Sequence edits in a minibinder against a periplasmic molybdate-binding protein

Target, a periplasmic molybdate-binding protein from the TACK group: MGLIASREVELIVRAVGKCYLSCPHCNWNEEIREAYLRESSLELLLDILIGEGYKPEVYFSCPDPLLHPSLSSLISAPIERGLKSTVLVPARTRSDRKAWESLLNASRIFIFSSSIRDLRGSKEFLKFLISNGSDLKLMFLRGSKDDLNQILEFARDMGLELWVAPPLFRIPKVEGLDENLELGKQVAKFMGIYDVRIAFKGDFPFKIIEGPRCEIGCKLLYLDPEGRLGRCPFNAMDQLNSPPLEAIRILDESCERGEGRKFELVPSIKLITGNGEEIYERDLELLSLIEELGSLSQAARTIGATPSSIFKRIRRMEGVLGLRLITSSRGGYLRGGVRLTPECEGLVRRYRELKVSIINRYRLSLMEKLDG

Starting binder, 74 residues: MDDEDDVYFVVIMSFNGKAFEIFYYPLDDDEGEDEYLELLYEYIDIFYDYVFENGDDSDEDDFIEYAEEYFENR

Here is the predicted structure of the unmutated complex.
Amino acid sequence: MGLIASREVELIVRAVGKCYLSCPHCNWNEEIREAYLRESSLELLLDILIGEGYKPEVYFSCPDPLLHPSLSSLISAPIERGLKSTVLVPARTRSDRKAWESLLNASRIFIFSSSIRDLRGSKEFLKFLISNGSDLKLMFLRGSKDDLNQILEFARDMGLELWVAPPLFRIPKVEGLDENLELGKQVAKFMGIYDVRIAFKGDFPFKIIEGPRCEIGCKLLYLDPEGRLGRCPFNAMDQLNSPPLEAIRILDESCERGEGRKFELVPSIKLITGNGEEIYERDLELLSLIEELGSLSQAARTIGATPSSIFKRIRRMEGVLGLRLITSSRGGYLRGGVRLTPECEGLVRRYRELKVSIINRYRLSLMEKLDG
Amino acid sequence: MDDEDDVYFVVIMSFNGKAFEIFYYPLDDDEGEDEYLELLYEYIDIFYDYVFENGDDSDEDDFIEYAEEYFENR
């Protein structure tokens, strides 16, 4: 028995070709087709991808998936193959309880809106999903400050996680968001192309989706209701004309914006002394984590290591640099708190500043090559 | 890297799994910080030009020669 390495790909599925809703945030003005995605088209695509060693993450997106007469079967296709199905449903959905049952086998459900009015109107739908144990989250799209504040209160009252998303391009600009000074820590990706950060309104945490970010090696596929395949919903030149059998060709081709897998650049930093001794980026990141947490035990737990192994890594770095890097507070390193020395704080700050500069320059240079 | 007391950040660009050490950023020189950052930006830019042109044939020693040629002709 051996471990099989999985290739990552994000698959966006439009199961329905026509939508009768008039959601205020909707940008749907493309071709309207009376079509429902055939289960066999999705199954064929999934089997092709899995057979080539990919592990697709599947998102059922607008138009409203609940309009599909066989949505439950579509959601089940990835799940029967050991994958997850995420479903995005507009709060304005005009579905009934019978349709709602099709969501119960979904791995994760987002209910999205730009309006508190629509969310309040969907309360029975939300309660149905909650009472059946669904992994349910709310998603606020671009809207007013009043809507955002009321949606934050609504999410708290309902006990639901809230995510805030730009429609496609920007972090939402809402008055008063500055007052929710957040940790700013990246915690996940969404659809493979959006970063996710934690923010706070008072003591209530919520998540902000940032992006999309065009990066080298982007592995994204887009399946329409007629079973036609494209690479990117954000590139107007990417026509939906390919059958599912061509998925591997599409994934192997260079993306005009991101160069595909053939042009993967990954910046990193190490530290080297005149004697040629090295401190790797993961060790610099460990020091940053200890500064944040103030505890070797908590840092160890975060990275899946033991406190003694972390202490040994720090002592090695101290030997390499000829500097003390940490001090203990009361009770020693394992019983009390830990702080970085001033010299170590300076080192970590310079590392962070340089890393940000490199990442920003790297992204600018890539964009210049693509715009060319 | 002849001075045993010097400490550097080494900027590494990994292209398709190949690691290129493209710049040594000194930690001890407060006065030259902006100059080193601008030079680093030039190295990042020319590294992009090099790998974009050469693809899978890219090689660290060849990049070093490419960079030397670039700076001689500025």

The site comprised a target strand, L265 to T273, with its flanking loops, and a helical face running from L347 to K369. In the starting model, the binder's first strand paired with the target strand through backbone hydrogen bonds, while its first helix lay along the helical face. Structures and outcomes alike were computed rather than measured, with the effect of each edit inferred from how a structure predictor rated the interface. Each mutant was made from the template, meaning the best design up to that point.

1. The combination S14W, N16R, Y41E and I44D was predicted to impair binding severely. In the template, binder S14 and N16 had hydrogen-bonded to the target backbone at V266, E264 and K262, while binder Y41 and I44 had rested against target S357, I358 and R361. The mutant could not be placed reliably on the target, leaving no new contacts to examine. A charged aspartate beside the hydrophobic target I358 was a plausible cost, but no edit could be singled out.

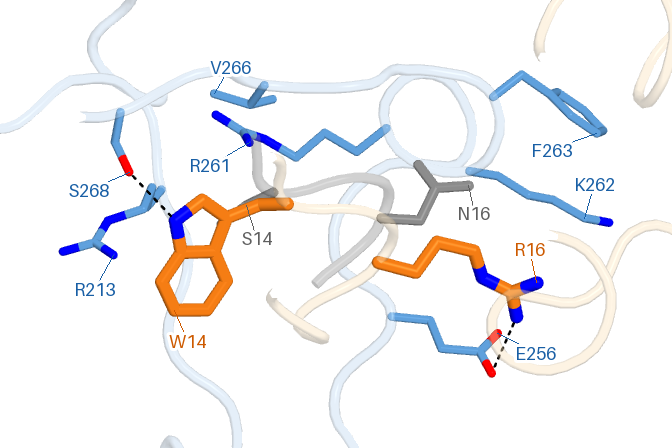
Binder edits N16R and S14W, with old side chains in gray, new ones in orange and target residues, including K262, F263, V266 and S268, in blue. These views use one predicted model apiece and draw its polar contacts as dashes; a bond that most other predictions lack is treated as absent in the text.

2. With D6S, Y8V, F9L and V10F, the mutant came out far behind in the prediction. Binder D6, Y8 and V10 had paired with the backbone of target G274, I272 and K270. Binder F9 had filled a pocket between the target's strand and helix, lined by I269, L271, L347, R350, Y351 and L354. Again no dependable arrangement emerged. Leucine may have underfilled the pocket, or the new phenylalanine may have crowded the paired strands.

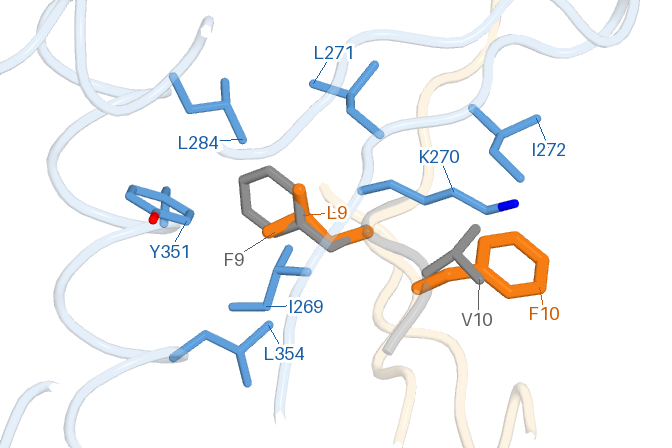
Binder edits F9L and V10F, with target I269, K270, L271, I272, Y351 and L354.

3. The single edit Y48F, in the binder's first helix, was predicted to improve binding. The tyrosine had contacted target F263, L265, Y362, S365 and L366 and hydrogen-bonded to the backbone of Y362. Phenylalanine gave up that bond and the F263 contact, kept the rest and reached target K369. Elsewhere, binder L27 gained contact with target L347. This largely hydrophobic patch apparently suited a plain ring better than one bearing a hydroxyl, which is costly to remove from water. The mutant became the template.

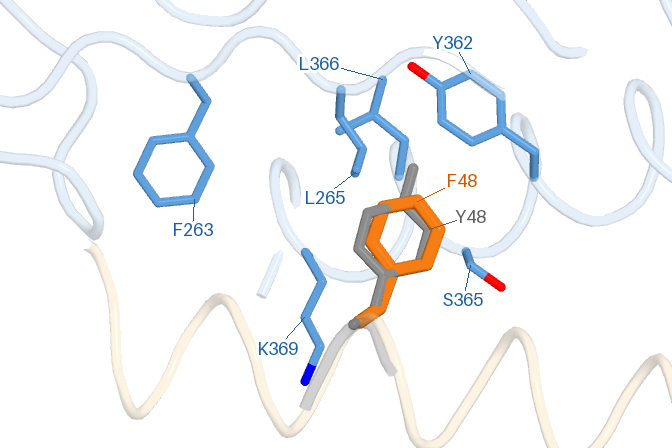
Binder edit Y48F, with target F263, L265, Y362, S365, L366 and K369.

4. The modelled interaction became much weaker with V7M, F9E, F15W and F48Y. Binder E9 formed a salt bridge with target R350 but lost the phenylalanine's contacts with L347 and Y351, and the bridge probably did not repay the burial of a charge. Binder M7 shifted from target L271 to T273 and L321, W15 traded target F263 for K262, and neighboring N16 lost its hydrogen bonds to target E264. Restoring Y48 also undid the favorable edit of mutant 3, so the loss may have had several sources.

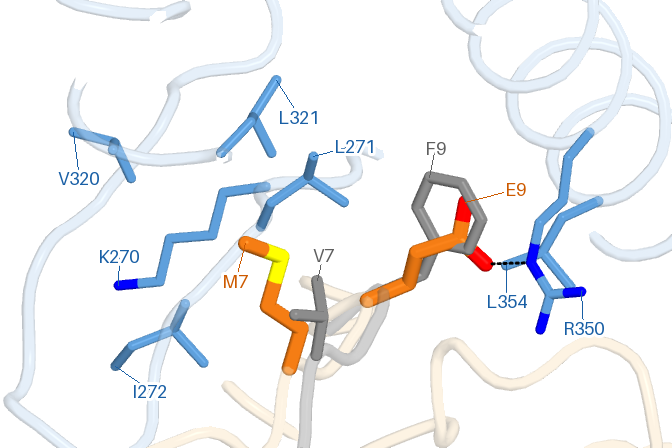
Binder edits F9E and V7M, with target L271, L321, R350 and L354.

5. Together, F9Y, I44F, F48W and V51Q were predicted to diminish binding sharply. Binder Y9 remained in the pocket, but hydrogen-bonded to the backbone of target L347 instead of packing against that residue. Binder F44 exchanged target I358 for Y362, W48 kept the same partners as before, and Q51 lost a marginal contact with target F263. The bonds from binder N16 to target E264 again disappeared. The larger side chains may have disturbed a close fit, although their separate effects were unresolved.

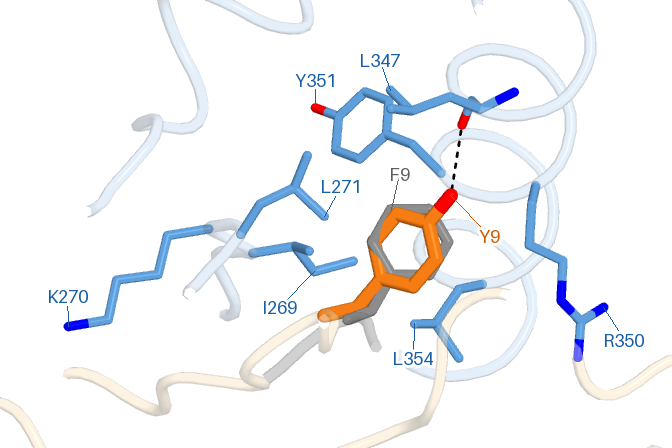
Binder edit F9Y, with target I269, L271, L347, R350, Y351 and L354.

6. On its own, Y41E was predicted to be harmful. The tyrosine, on the binder's first helix, had lain against target S357 and R361, whereas glutamate touched only R361 and formed no salt bridge with it. Binder F9 gained a contact with target L284, but in this template that apparently did not make up for the missing ring.

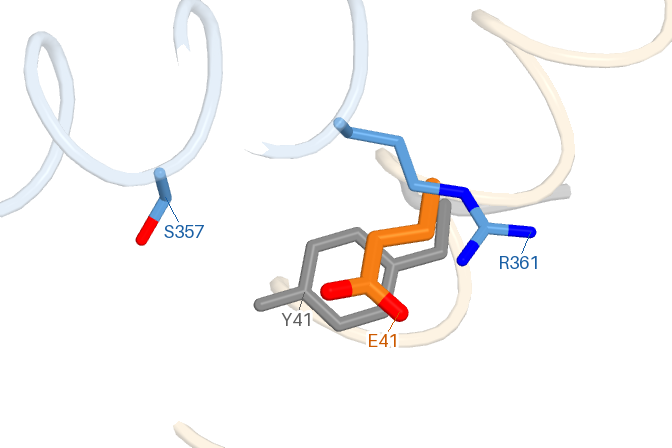
Binder edit Y41E, with target S357 and R361.

7. The edit D30E left predicted binding essentially unchanged. Neither aspartate nor glutamate at this binder loop position held a consistent contact with the target, and the charge was conserved, which fitted the neutral result. Binder V51 settled against target F263 without evident benefit. The edit was not carried forward.

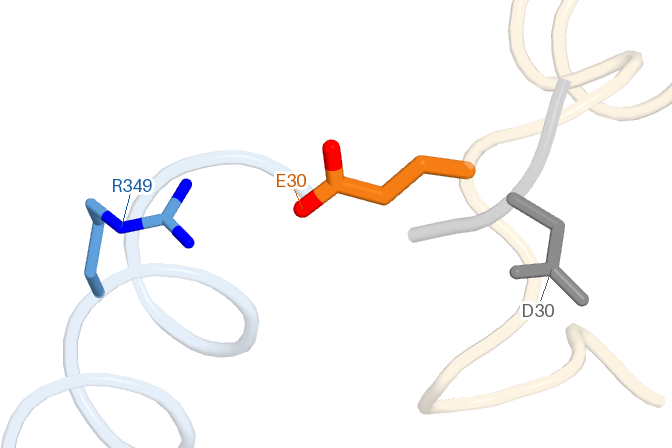
Binder edit D30E, with target R349.

8. The mutant carrying Y8W, V10Q, F48Q and F52E came out behind in the prediction. Binder W8 and Q10 preserved the strand pairing, and Q10 added a hydrogen bond to target K270. Binder Q48 hydrogen-bonded to target S365 but retained packing only with L265, while E52 replaced contacts with target R257, F263 and K369 by a salt bridge to K369. Hydrogen bonds from binder N16 to target E264 and from binder D45 to target S365 were lost. The new polar contacts seemed a poor substitute for aromatic packing.

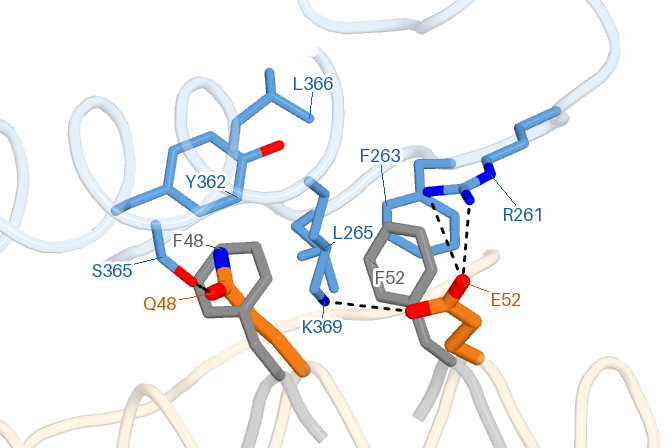
Binder edits F48Q and F52E, with target F263, L265, Y362, S365, L366 and K369.

9. The set S14T, Y41E, I44V and D59T was predicted to boost binding. Binder T14 kept the backbone bond to target V266, and V44 kept the contacts with target I358 and R361. Binder E41 still touched target R361 and now hydrogen-bonded to S357, while position 59 had no lasting target contact before or after. Binder M13, N16 and L27 gained packing against target I358, K262 and L271, respectively, and binder Y24 lost contact with target I272. Threonine's preference for strands, or the smaller valine, may have let the binder sit more closely. Since Y41E alone had been unfavorable, the accompanying edits presumably offset it or changed its effect. All four passed into the new template.

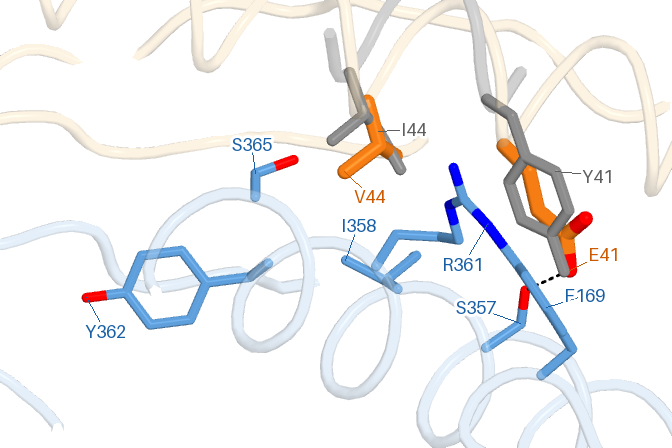
Binder edits I44V and Y41E, with target S357, I358, R361, Y362 and S365.

10. Combining F9T, M13L, F15L and E33A made the modelled interaction far weaker. Of the whole pocket occupied by binder F9, threonine reached only target L271. Binder L13 kept target P267 but lost L265 and I358, whereas L15 retained its predecessor's partners. Binder A33 removed a negative charge from beside target E353 and only grazed R350. The emptied pocket was a likely cause, though packing also thinned at binder N16, V44 and F48.

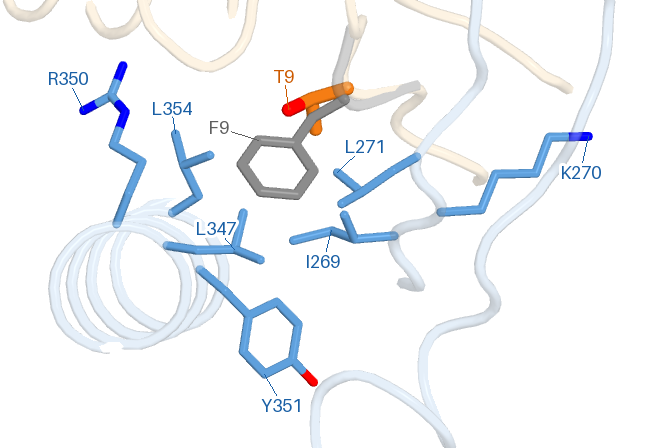
Binder edit F9T, with target I269, L271, L347, R350, Y351 and L354.

11. The edit E33D was predicted to be harmless but brought no clear gain. Binder E33, in the first helix, had sat near the similarly charged target E353, and the shorter aspartate formed a salt bridge with target R350 instead. Binder Y24 and Y25 gained contacts with target I272 and R350, while binder L27 lost target L271. The better-looking charge pairing did not show in the outcome, and the template was retained.

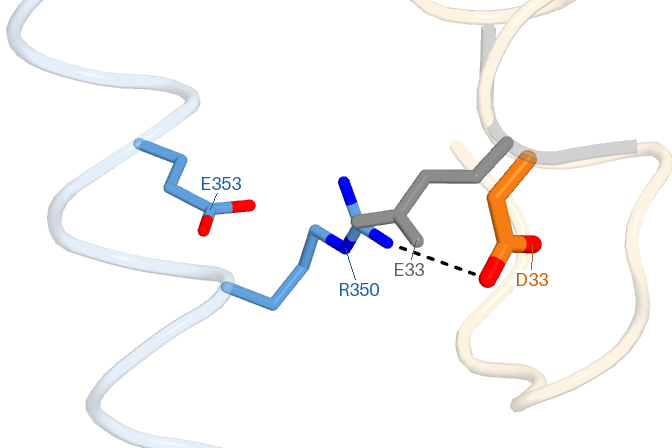
Binder edit E33D, with target R350 and E353.

12. Made in the current template, D30E came out about level in the prediction. Here binder D30 had formed a salt bridge with target R350, which glutamate did not maintain, and binder L40 gained a contact with target L354. The bridge from this loop therefore seemed to contribute little. The edit was not adopted.

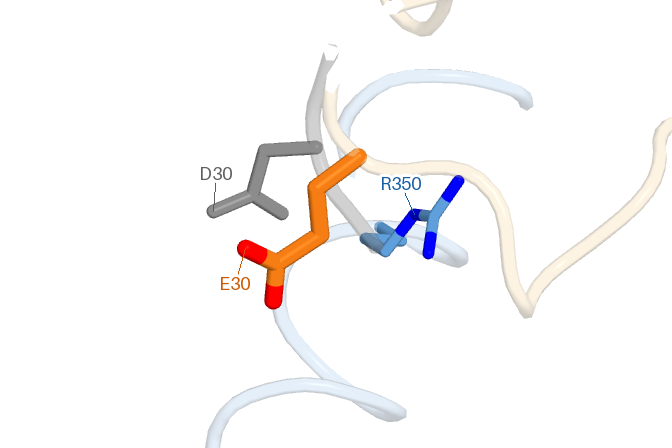
Binder edit D30E, with target R350.

13. The edits Y8I, I12H, E33I and D45Y were predicted to impair binding greatly. Binder I8 and H12 kept their backbone bonds to target I272 and S268, and H12 still lay against K270. Binder I33 shed the charge near target E353 but only brushed that residue and R350. Binder Y45 packed against target R361 in place of a salt bridge. Binder V10 also lost its packing with target K270, and N16 its contacts with target K262. Loss of the bridge, or a more polar residue in the pairing strand, could have contributed, but neither was tested alone.

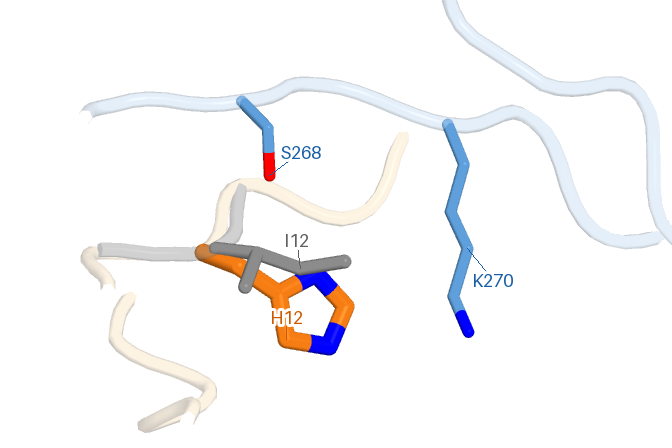
Binder edit I12H, with target S268 and K270.

The best design overall was mutant 9, which carried S14T, Y41E, I44V, Y48F and D59T relative to the start. It came out far ahead of the starting binder in the prediction, and its interface was modelled with confidence.

Final binder: MDDEDDVYFVVIMTFNGKAFEIFYYPLDDDEGEDEYLELLEEYVDIFFDYVFENGDDSTEDDFIEYAEEYFENR

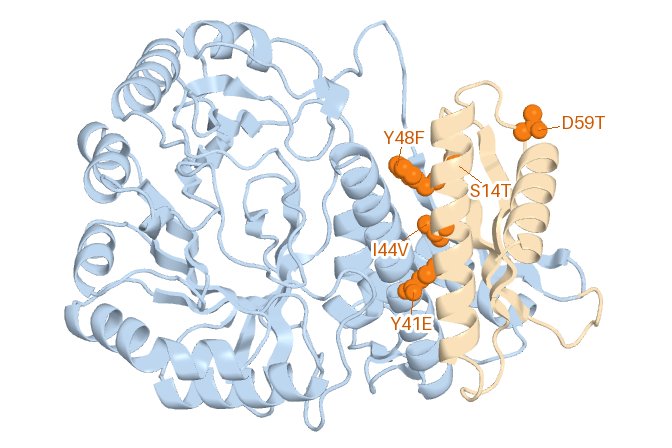
The whole final complex, with the target in pale blue, the binder in pale orange and side chains that differ from the start as orange spheres.

Against this target, the predictions favored a binder whose residues 6 to 16 paired with the target backbone from G274 to E264, with hydrophobic side chains alongside. Binder F9 filled the pocket around target L271, Y351 and L354, and binder M13 spanned target L265, P267 and I358. Every mutant that replaced F9, whether with leucine, glutamate, tyrosine or threonine, fell far behind, although each carried other edits. Several unfavorable mutants also lost hydrogen bonds at binder N16.

On the binder helix, the predictions favored phenylalanine over tyrosine at position 48, facing target L265, Y362 and L366, and this was the only gain traced to a single edit. Mutants with several edits suggested keeping a compact hydrophobic residue at 44, an aromatic at 52 and an acid at 45 opposite target R361. Glutamate at 41 was unfavorable alone, though present in the best design, and swapping acids at 30 or 33 mattered little. The pattern to avoid was charge, polarity or extra bulk at the closely packed hydrophobic positions, even where it offered a new hydrogen bond or salt bridge.